Q: The target is a RapZ C-terminal domain-containing protein from Actinomycetes, possibly just one domain of it: MSRLIEVSSFGFGHDPAPAAHDVRDLRPFRDPHLSPEFRHMTAKDLKVRRTVMATPGVVNLVVSVLASVDAYLDAEYEGPVRIAVGCTGGRHRAPTVAIALHAVMSGFVDTARDMHPSLGALGVSYLGRGLSVSLSHRDIDKPVIQR

The starting design is a 94-residue minibinder: DDDDDDEAALDAFHRVGEAYLNNDDDDDADAKLDELERIAQSLSANPFLARILVLQLAVTAKRDGAIARRHLEAFKDFLEEDAAERRRRRRRRR

The two are predicted to dock like this:
Amino acid sequence: MSRLIEVSSFGFGHDPAPAAHDVRDLRPFRDPHLSPEFRHMTAKDLKVRRTVMATPGVVNLVVSVLASVDAYLDAEYEGPVRIAVGCTGGRHRAPTVAIALHAVMSGFVDTARDMHPSLGALGVSYLGRGLSVSLSHRDIDKPVIQR
Amino acid sequence: DDDDDDEAALDAFHRVGEAYLNNDDDDDADAKLDELERIAQSLSANPFLARILVLQLAVTAKRDGAIARRHLEAFKDFLEEDAAERRRRRRRRR
Repeated sequence: MSRLIEVSSFGFGHDPAPAAHDVRDLRPFRDPHLSPEFRHMTAKDLKVRRTVMATPGVVNLVVSVLASVDAYLDAEYEGPVRIAVGCTGGRHRAPTVAIALHAVMSGFVDTARDMHPSLGALGVSYLGRGLSVSLSHRDIDKPVIQR
Repeated sequence: DDDDDDEAALDAFHRVGEAYLNNDDDDDADAKLDELERIAQSLSANPFLARILVLQLAVTAKRDGAIARRHLEAFKDFLEEDAAERRRRRRRRR
């Protein structure tokens, strides 16, 4: 029976963080929304996802979340492992990292590699692990938050 | 030149990686992993990630040898791309 991992993204500017075992704050990382090119786009666009994943520190954050998931999988708790990642608007950084986590842990190697080559390599190590990963984006379609 | 040095390092990485996967239970396994890490860190702009990928290779090898060989190939591809990017940055600064 496969273990379930639930990955969600959200915007701190909309509503409080959802309940999860691990909640990550991505606001310290550079916001692509500050660039005119990306202002009208979301993480649905691969170009946005590549830009976020190229941001210094973001791949290391992804690795740290993967380690956190393994810790919960090793625990006595046998229910779904819940991971939530948040940024201000929930449109660029948080959904990108959630998509990356989902692709890596699902073994969707090509999807992961398209965002960053290291994610492709990470994703191969998840082949055959039998994890079931769900993905949701709470705020990706909501309006841009005024700052 | 830098291209030839990186290519030689990538070839060595692949050979040591294949040797590791063929004999991961022998006394030399830790030495092979140490060598893989050394080579990977010489090629990568992200030495932390290189170390993590070596550890993942070792864990994966204990679970499934065919998947571990795919991991080695993907790991080499990442190192090759990362090394090429570093060479491009160095050439622009010269």

How does it sit on the target?

A: Its third and fourth helices lie against the target's stretch from Pro117 to Arg129, while binder Asn46, Phe48, Leu49 and Ile52 meet a target helix carrying Val59, Asn60 and Val63. Every structure and outcome here is a computed prediction, not a lab result.

Q: The first round is N46F. The binder's loop residue Asn46 hydrogen-bonds to target Asn60. Does the mutation make the binder stick better?

A: No, predicted binding is far worse, and the binder cannot be placed reliably. Phenylalanine cannot form that hydrogen bond, which may anchor the loop.

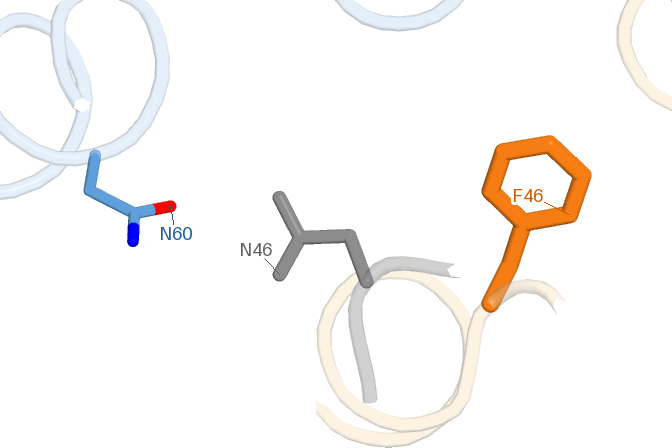
N46F overlaid on the earlier pose near target Asn60, with the old side chain gray, the new one orange and target residues blue. Each close-up shows one of several predicted models, with close polar atoms joined by dashes; the text counts only contacts that most of the models share.

Q: Binder Leu53, in helix 3, rests against target Ala121 and Leu122. Is binding up, down or flat after L53Y?

A: Down, in the prediction. Tyr53 keeps those partners and hydrogen-bonds to the backbone of target Ser118. Binder His71 gains a bond to target Ala121, but binder Glu81 leaves target Pro117. The new contacts alone don't explain the decline.

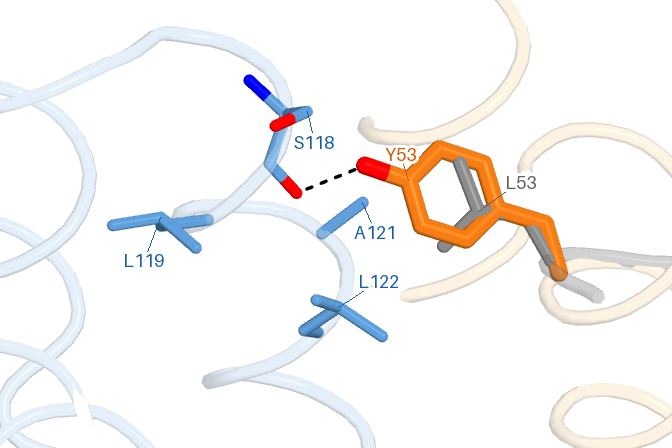
L53Y beside target Ser118, Leu119, Ala121 and Leu122.

Q: Binder Arg63, in helix 3, hydrogen-bonds to the backbone of target Ser125 and Leu127 and leans on Arg129. What does R63F do to engagement?

A: Engagement is predicted to weaken, and the pose is uncertain. The ring has nothing to donate to those backbone oxygens, a likely cost.

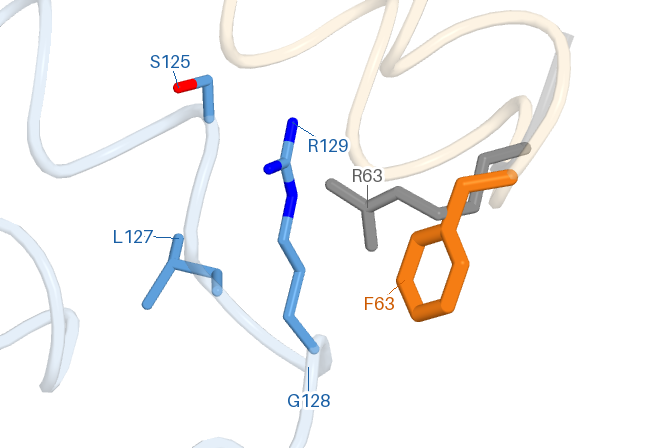
R63F with target Ser125, Leu127, Gly128 and Arg129.

Q: Does R63M, replacing the same backbone-binding arginine, raise, lower or preserve binding?

A: It lowers modelled binding. Met63 finds no lasting partner, although binder Thr60 now meets target Ser125. A long side chain without arginine's polar tip seems insufficient.

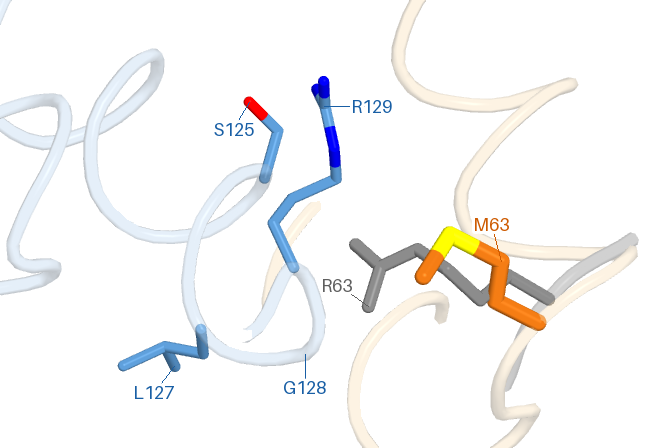
R63M with target Ser125, Leu127, Gly128 and Arg129.

Q: Does R63V, a short branched residue in that arginine's place, lose affinity?

A: Yes, predicted affinity falls sharply, and no dependable pose emerges. Valine gives up reach as well as hydrogen bonding, perhaps explaining the larger loss.

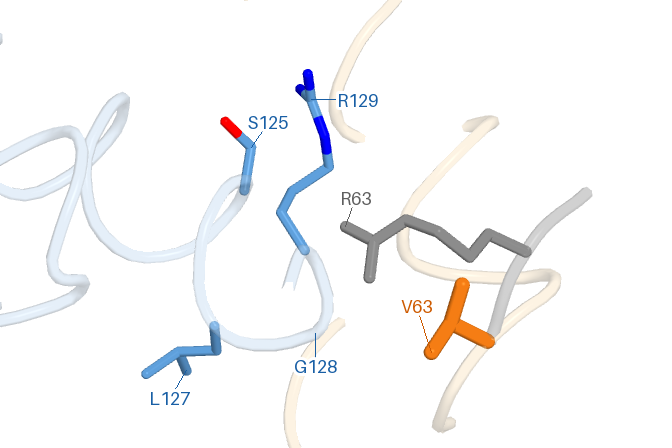
R63V with target Ser125, Leu127, Gly128 and Arg129.

Q: In helix 4, binder Ile67 lies against target Leu127. Does I67F make the binder stick better?

A: No, computed binding is worse. The ring may fit poorly beside this target loop, though the pose is too uncertain to tell.

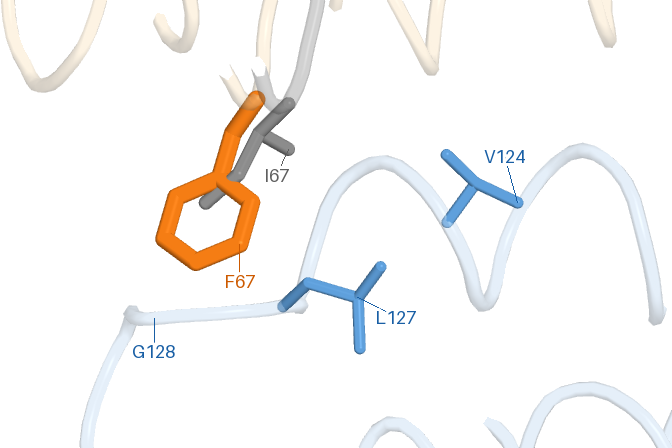
I67F near target Val124, Leu127 and Gly128.

Q: Binder His71, a turn further along, touches target Ser125. Up, down or flat after H71K?

A: Predicted binding is far down, with no trustworthy placement. A flexible, positively charged chain may suit this largely nonpolar target helix poorly.

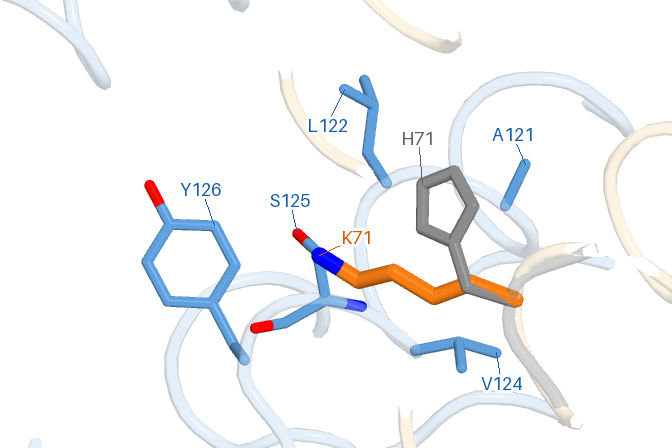
H71K overlaid on the earlier pose, near target Ala121, Val124 and Ser125.

Q: What about engagement after R63G, which removes the binder side chain reaching target Ser125, Leu127 and Arg129?

A: It is expected to be much weaker, and the pose is unresolved. Glycine cannot replace those contacts and may also loosen helix 3.

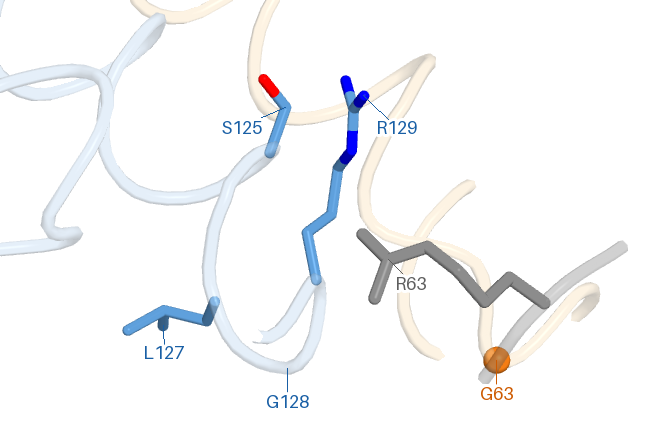
R63G overlaid on the earlier pose, near target Ser125, Leu127 and Arg129.

Q: Binder Phe78, in helix 4, sits against target Pro117 and Ser118. Does F78Y raise, lower or preserve binding?

A: It raises predicted binding, making this the best design so far. Tyr78 keeps those contacts and adds target His116. The hydroxyl probably extends the ring's reach while preserving its fit.

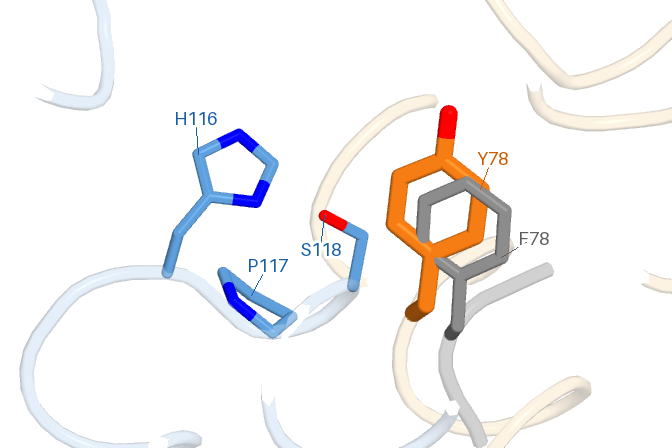
F78Y against target His116, Pro117 and Ser118.

Q: With F78Y carried forward, binder Arg63 only grazes target Ser125, Leu127 and Arg129. Does R63V lose affinity on this background?

A: Yes, the computed loss is again large. Val63 holds no consistent contact with the target. Arginine appears to matter more than its light contacts here suggest.

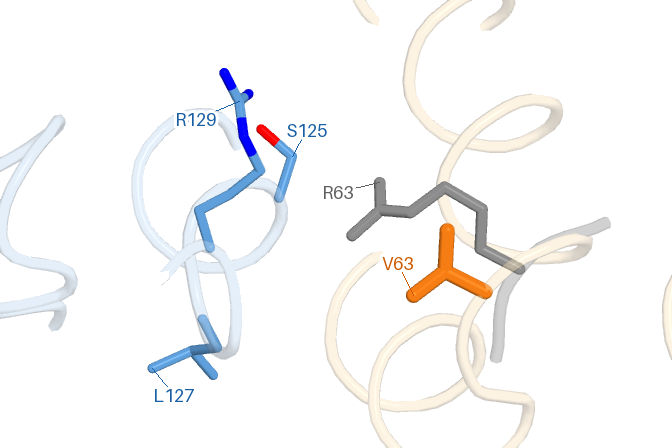
R63V with target Ser125, Leu127 and Arg129.

Q: Binder Phe75, in helix 4, just brushes target Ala121. Does F75L help the binder stick?

A: No, modelled binding worsens. Leu75 brushes the same residue, and binder Arg63 settles against target Arg129, but binder Tyr78 loses target His116. Phe75 may help position its neighbours.

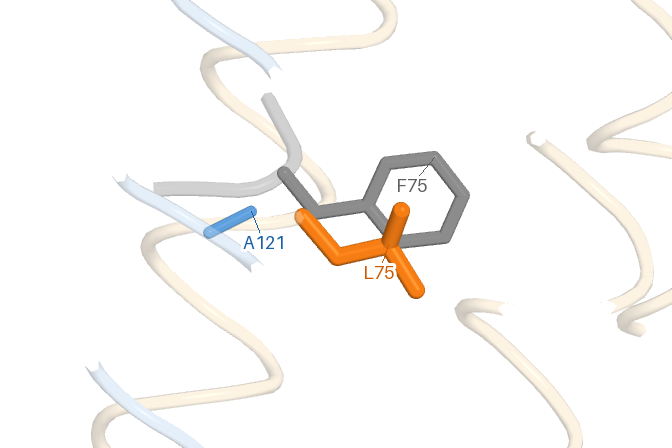
F75L beside target Ala121.

Q: Binder His71 now makes only faint contact with target Ala121, Val124 and Ser125. Up, down or flat after H71R?

A: Steeply down in the prediction, without a reliable pose. As with lysine, a long positive side chain seems ill suited here.

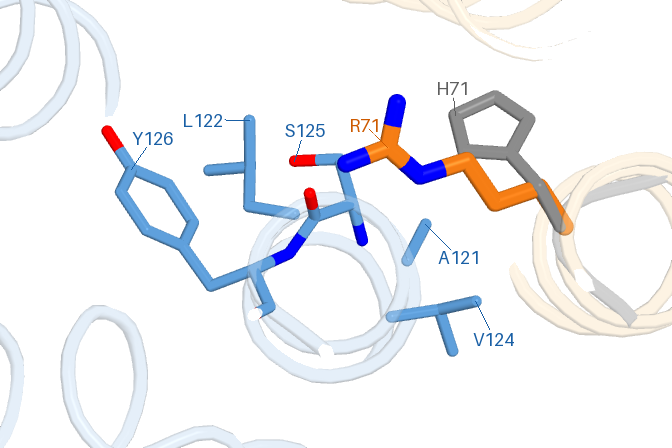
H71R overlaid on the earlier pose, near target Ala121, Val124 and Ser125.

Q: Binder Gln56, in helix 3, touches and hydrogen-bonds to target Ser125. What follows for engagement from Q56M?

A: Weaker engagement is predicted. Met56 lies against target Leu122 and Ser125 without that bond, while binder His71 gains hydrogen bonds to target Ser125 and the Ala121 backbone. These apparently fail to make up for the missing amide.

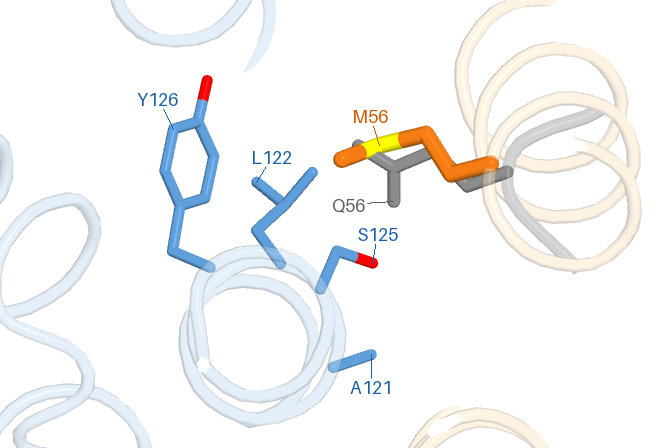
Q56M with target Ala121, Leu122, Ser125 and Tyr126.

Q: Does L53V, shortening the binder leucine against target Ala121 and Leu122, raise, lower or preserve binding?

A: It greatly lowers expected binding and leaves the placement in doubt. Taken with tyrosine's result, this suggests that the spot favors leucine's size and shape.

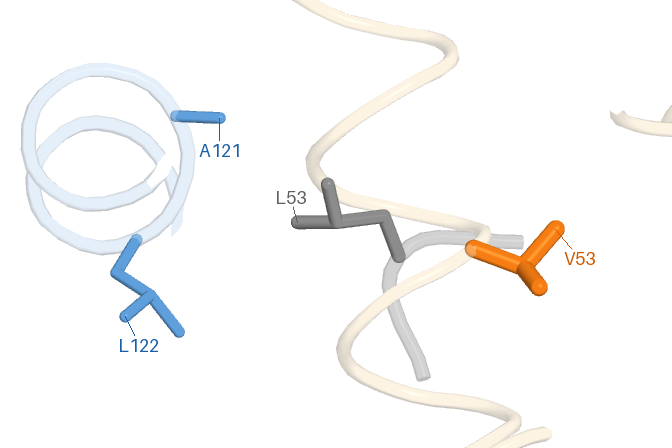
L53V beside target Ala121 and Leu122.

Q: H71F replaces the binder histidine that skims target Ala121, Val124 and Ser125. Does this variant lose affinity?

A: No, it gains a great deal of predicted affinity and becomes the best design so far. Phe71 presses against target Ala121 and Ser125. Binder Phe48 loses target Val63, binder Leu53 loses target Ala121, and binder Gln56 loses its hydrogen bond. A broad nonpolar ring probably covers this helix well enough to outweigh those losses.

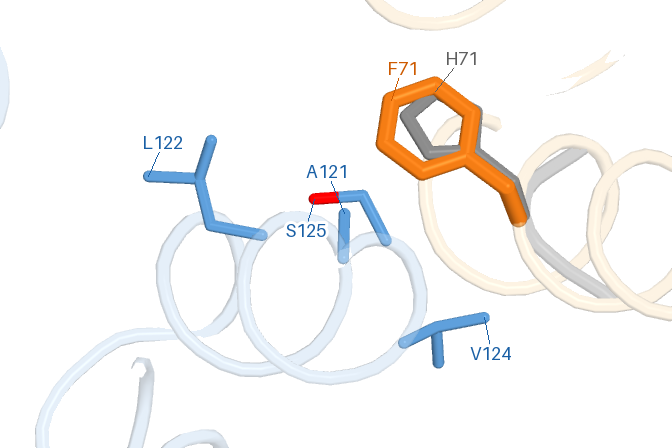
H71F against target Ala121, Leu122, Val124 and Ser125.

Q: Starting from H71F/F78Y, does F71D, replacing the ring on target Ala121 and Ser125, make the binder stick better?

A: No, predicted binding is worse. Asp71 scarcely reaches target Ala121 and Val124. Binder Phe48, Ile52 and Leu53 regain contacts, but binder Leu49 loses target Val59 and Ser118, and binder Tyr78 loses target His116. A short charged group likely cannot cover the ring's patch.

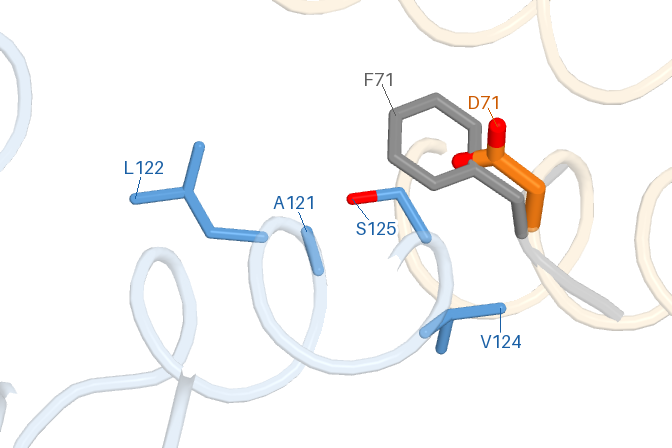
F71D near target Ala121, Leu122, Val124 and Ser125.

Q: And with F71V in place of that same ring: up, down or flat?

A: Far down, as modelled. Val71 meets target Val124 and Ser125, and the binder shifts, with its Phe48, Ile52 and Leu53 regaining contacts. Since valine fares worse than aspartate, nonpolar character alone seems insufficient, and shape probably matters.

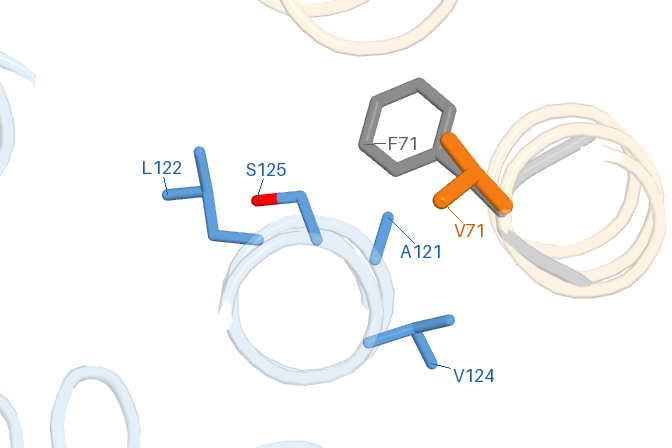
F71V near target Ala121, Leu122, Val124 and Ser125.

Q: Binder Ala74, in helix 4, touches target Ala121. What does A74H do to engagement?

A: Stronger engagement is predicted, and the mutation is kept. His74 spans target Gly120, Ala121 and Val124, plausibly filling space over the small glycine and alanine.

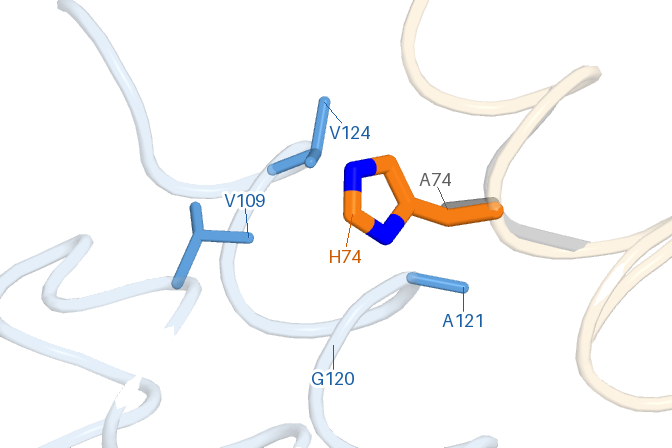
A74H with target Val109, Gly120, Ala121 and Val124.

Q: Which design comes out best overall?

A: H71F/A74H/F78Y, predicted to bind far better than the start, with a confidently modelled interface: DDDDDDEAALDAFHRVGEAYLNNDDDDDADAKLDELERIAQSLSANPFLARILVLQLAVTAKRDGAIARRFLEHFKDYLEEDAAERRRRRRRRR

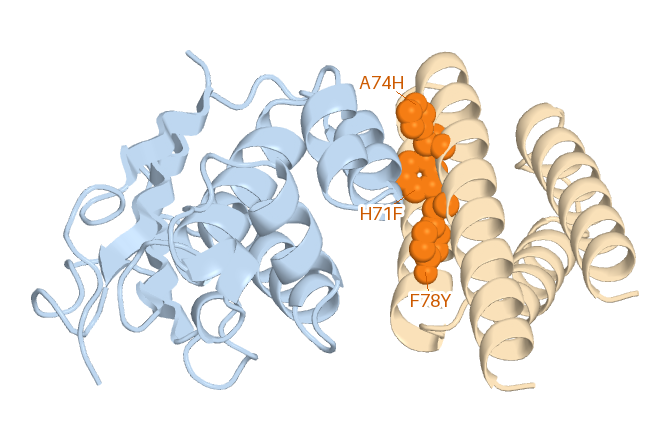
The final complex, with the target pale blue, the binder pale orange and the H71F/A74H/F78Y side chains as orange spheres.

Q: What does this target want from a binder?

A: The predictions favor rings along one face of binder helix 4: Phe71 over target Ala121 and Ser125, His74 over target Gly120, Ala121 and Val124, and Tyr78 over target His116 to Ser118. They favor aliphatic residues nearby, with binder Leu53 on target Leu122 and binder Ile67 on target Val124 and Leu127. Binder Phe48 and Leu49 cover the target's Val59 to Val63 patch, though no round tests them.

They also favor keeping the binder's polar anchors, Asn46 for target Asn60 and Arg63 for the backbone of target Ser125 and Leu127, along with its Gln56 and Phe75. On the binder, they disfavor charged or small residues at 71, resizing Leu53, a phenylalanine at 67, and trading the polar anchors for nonpolar side chains.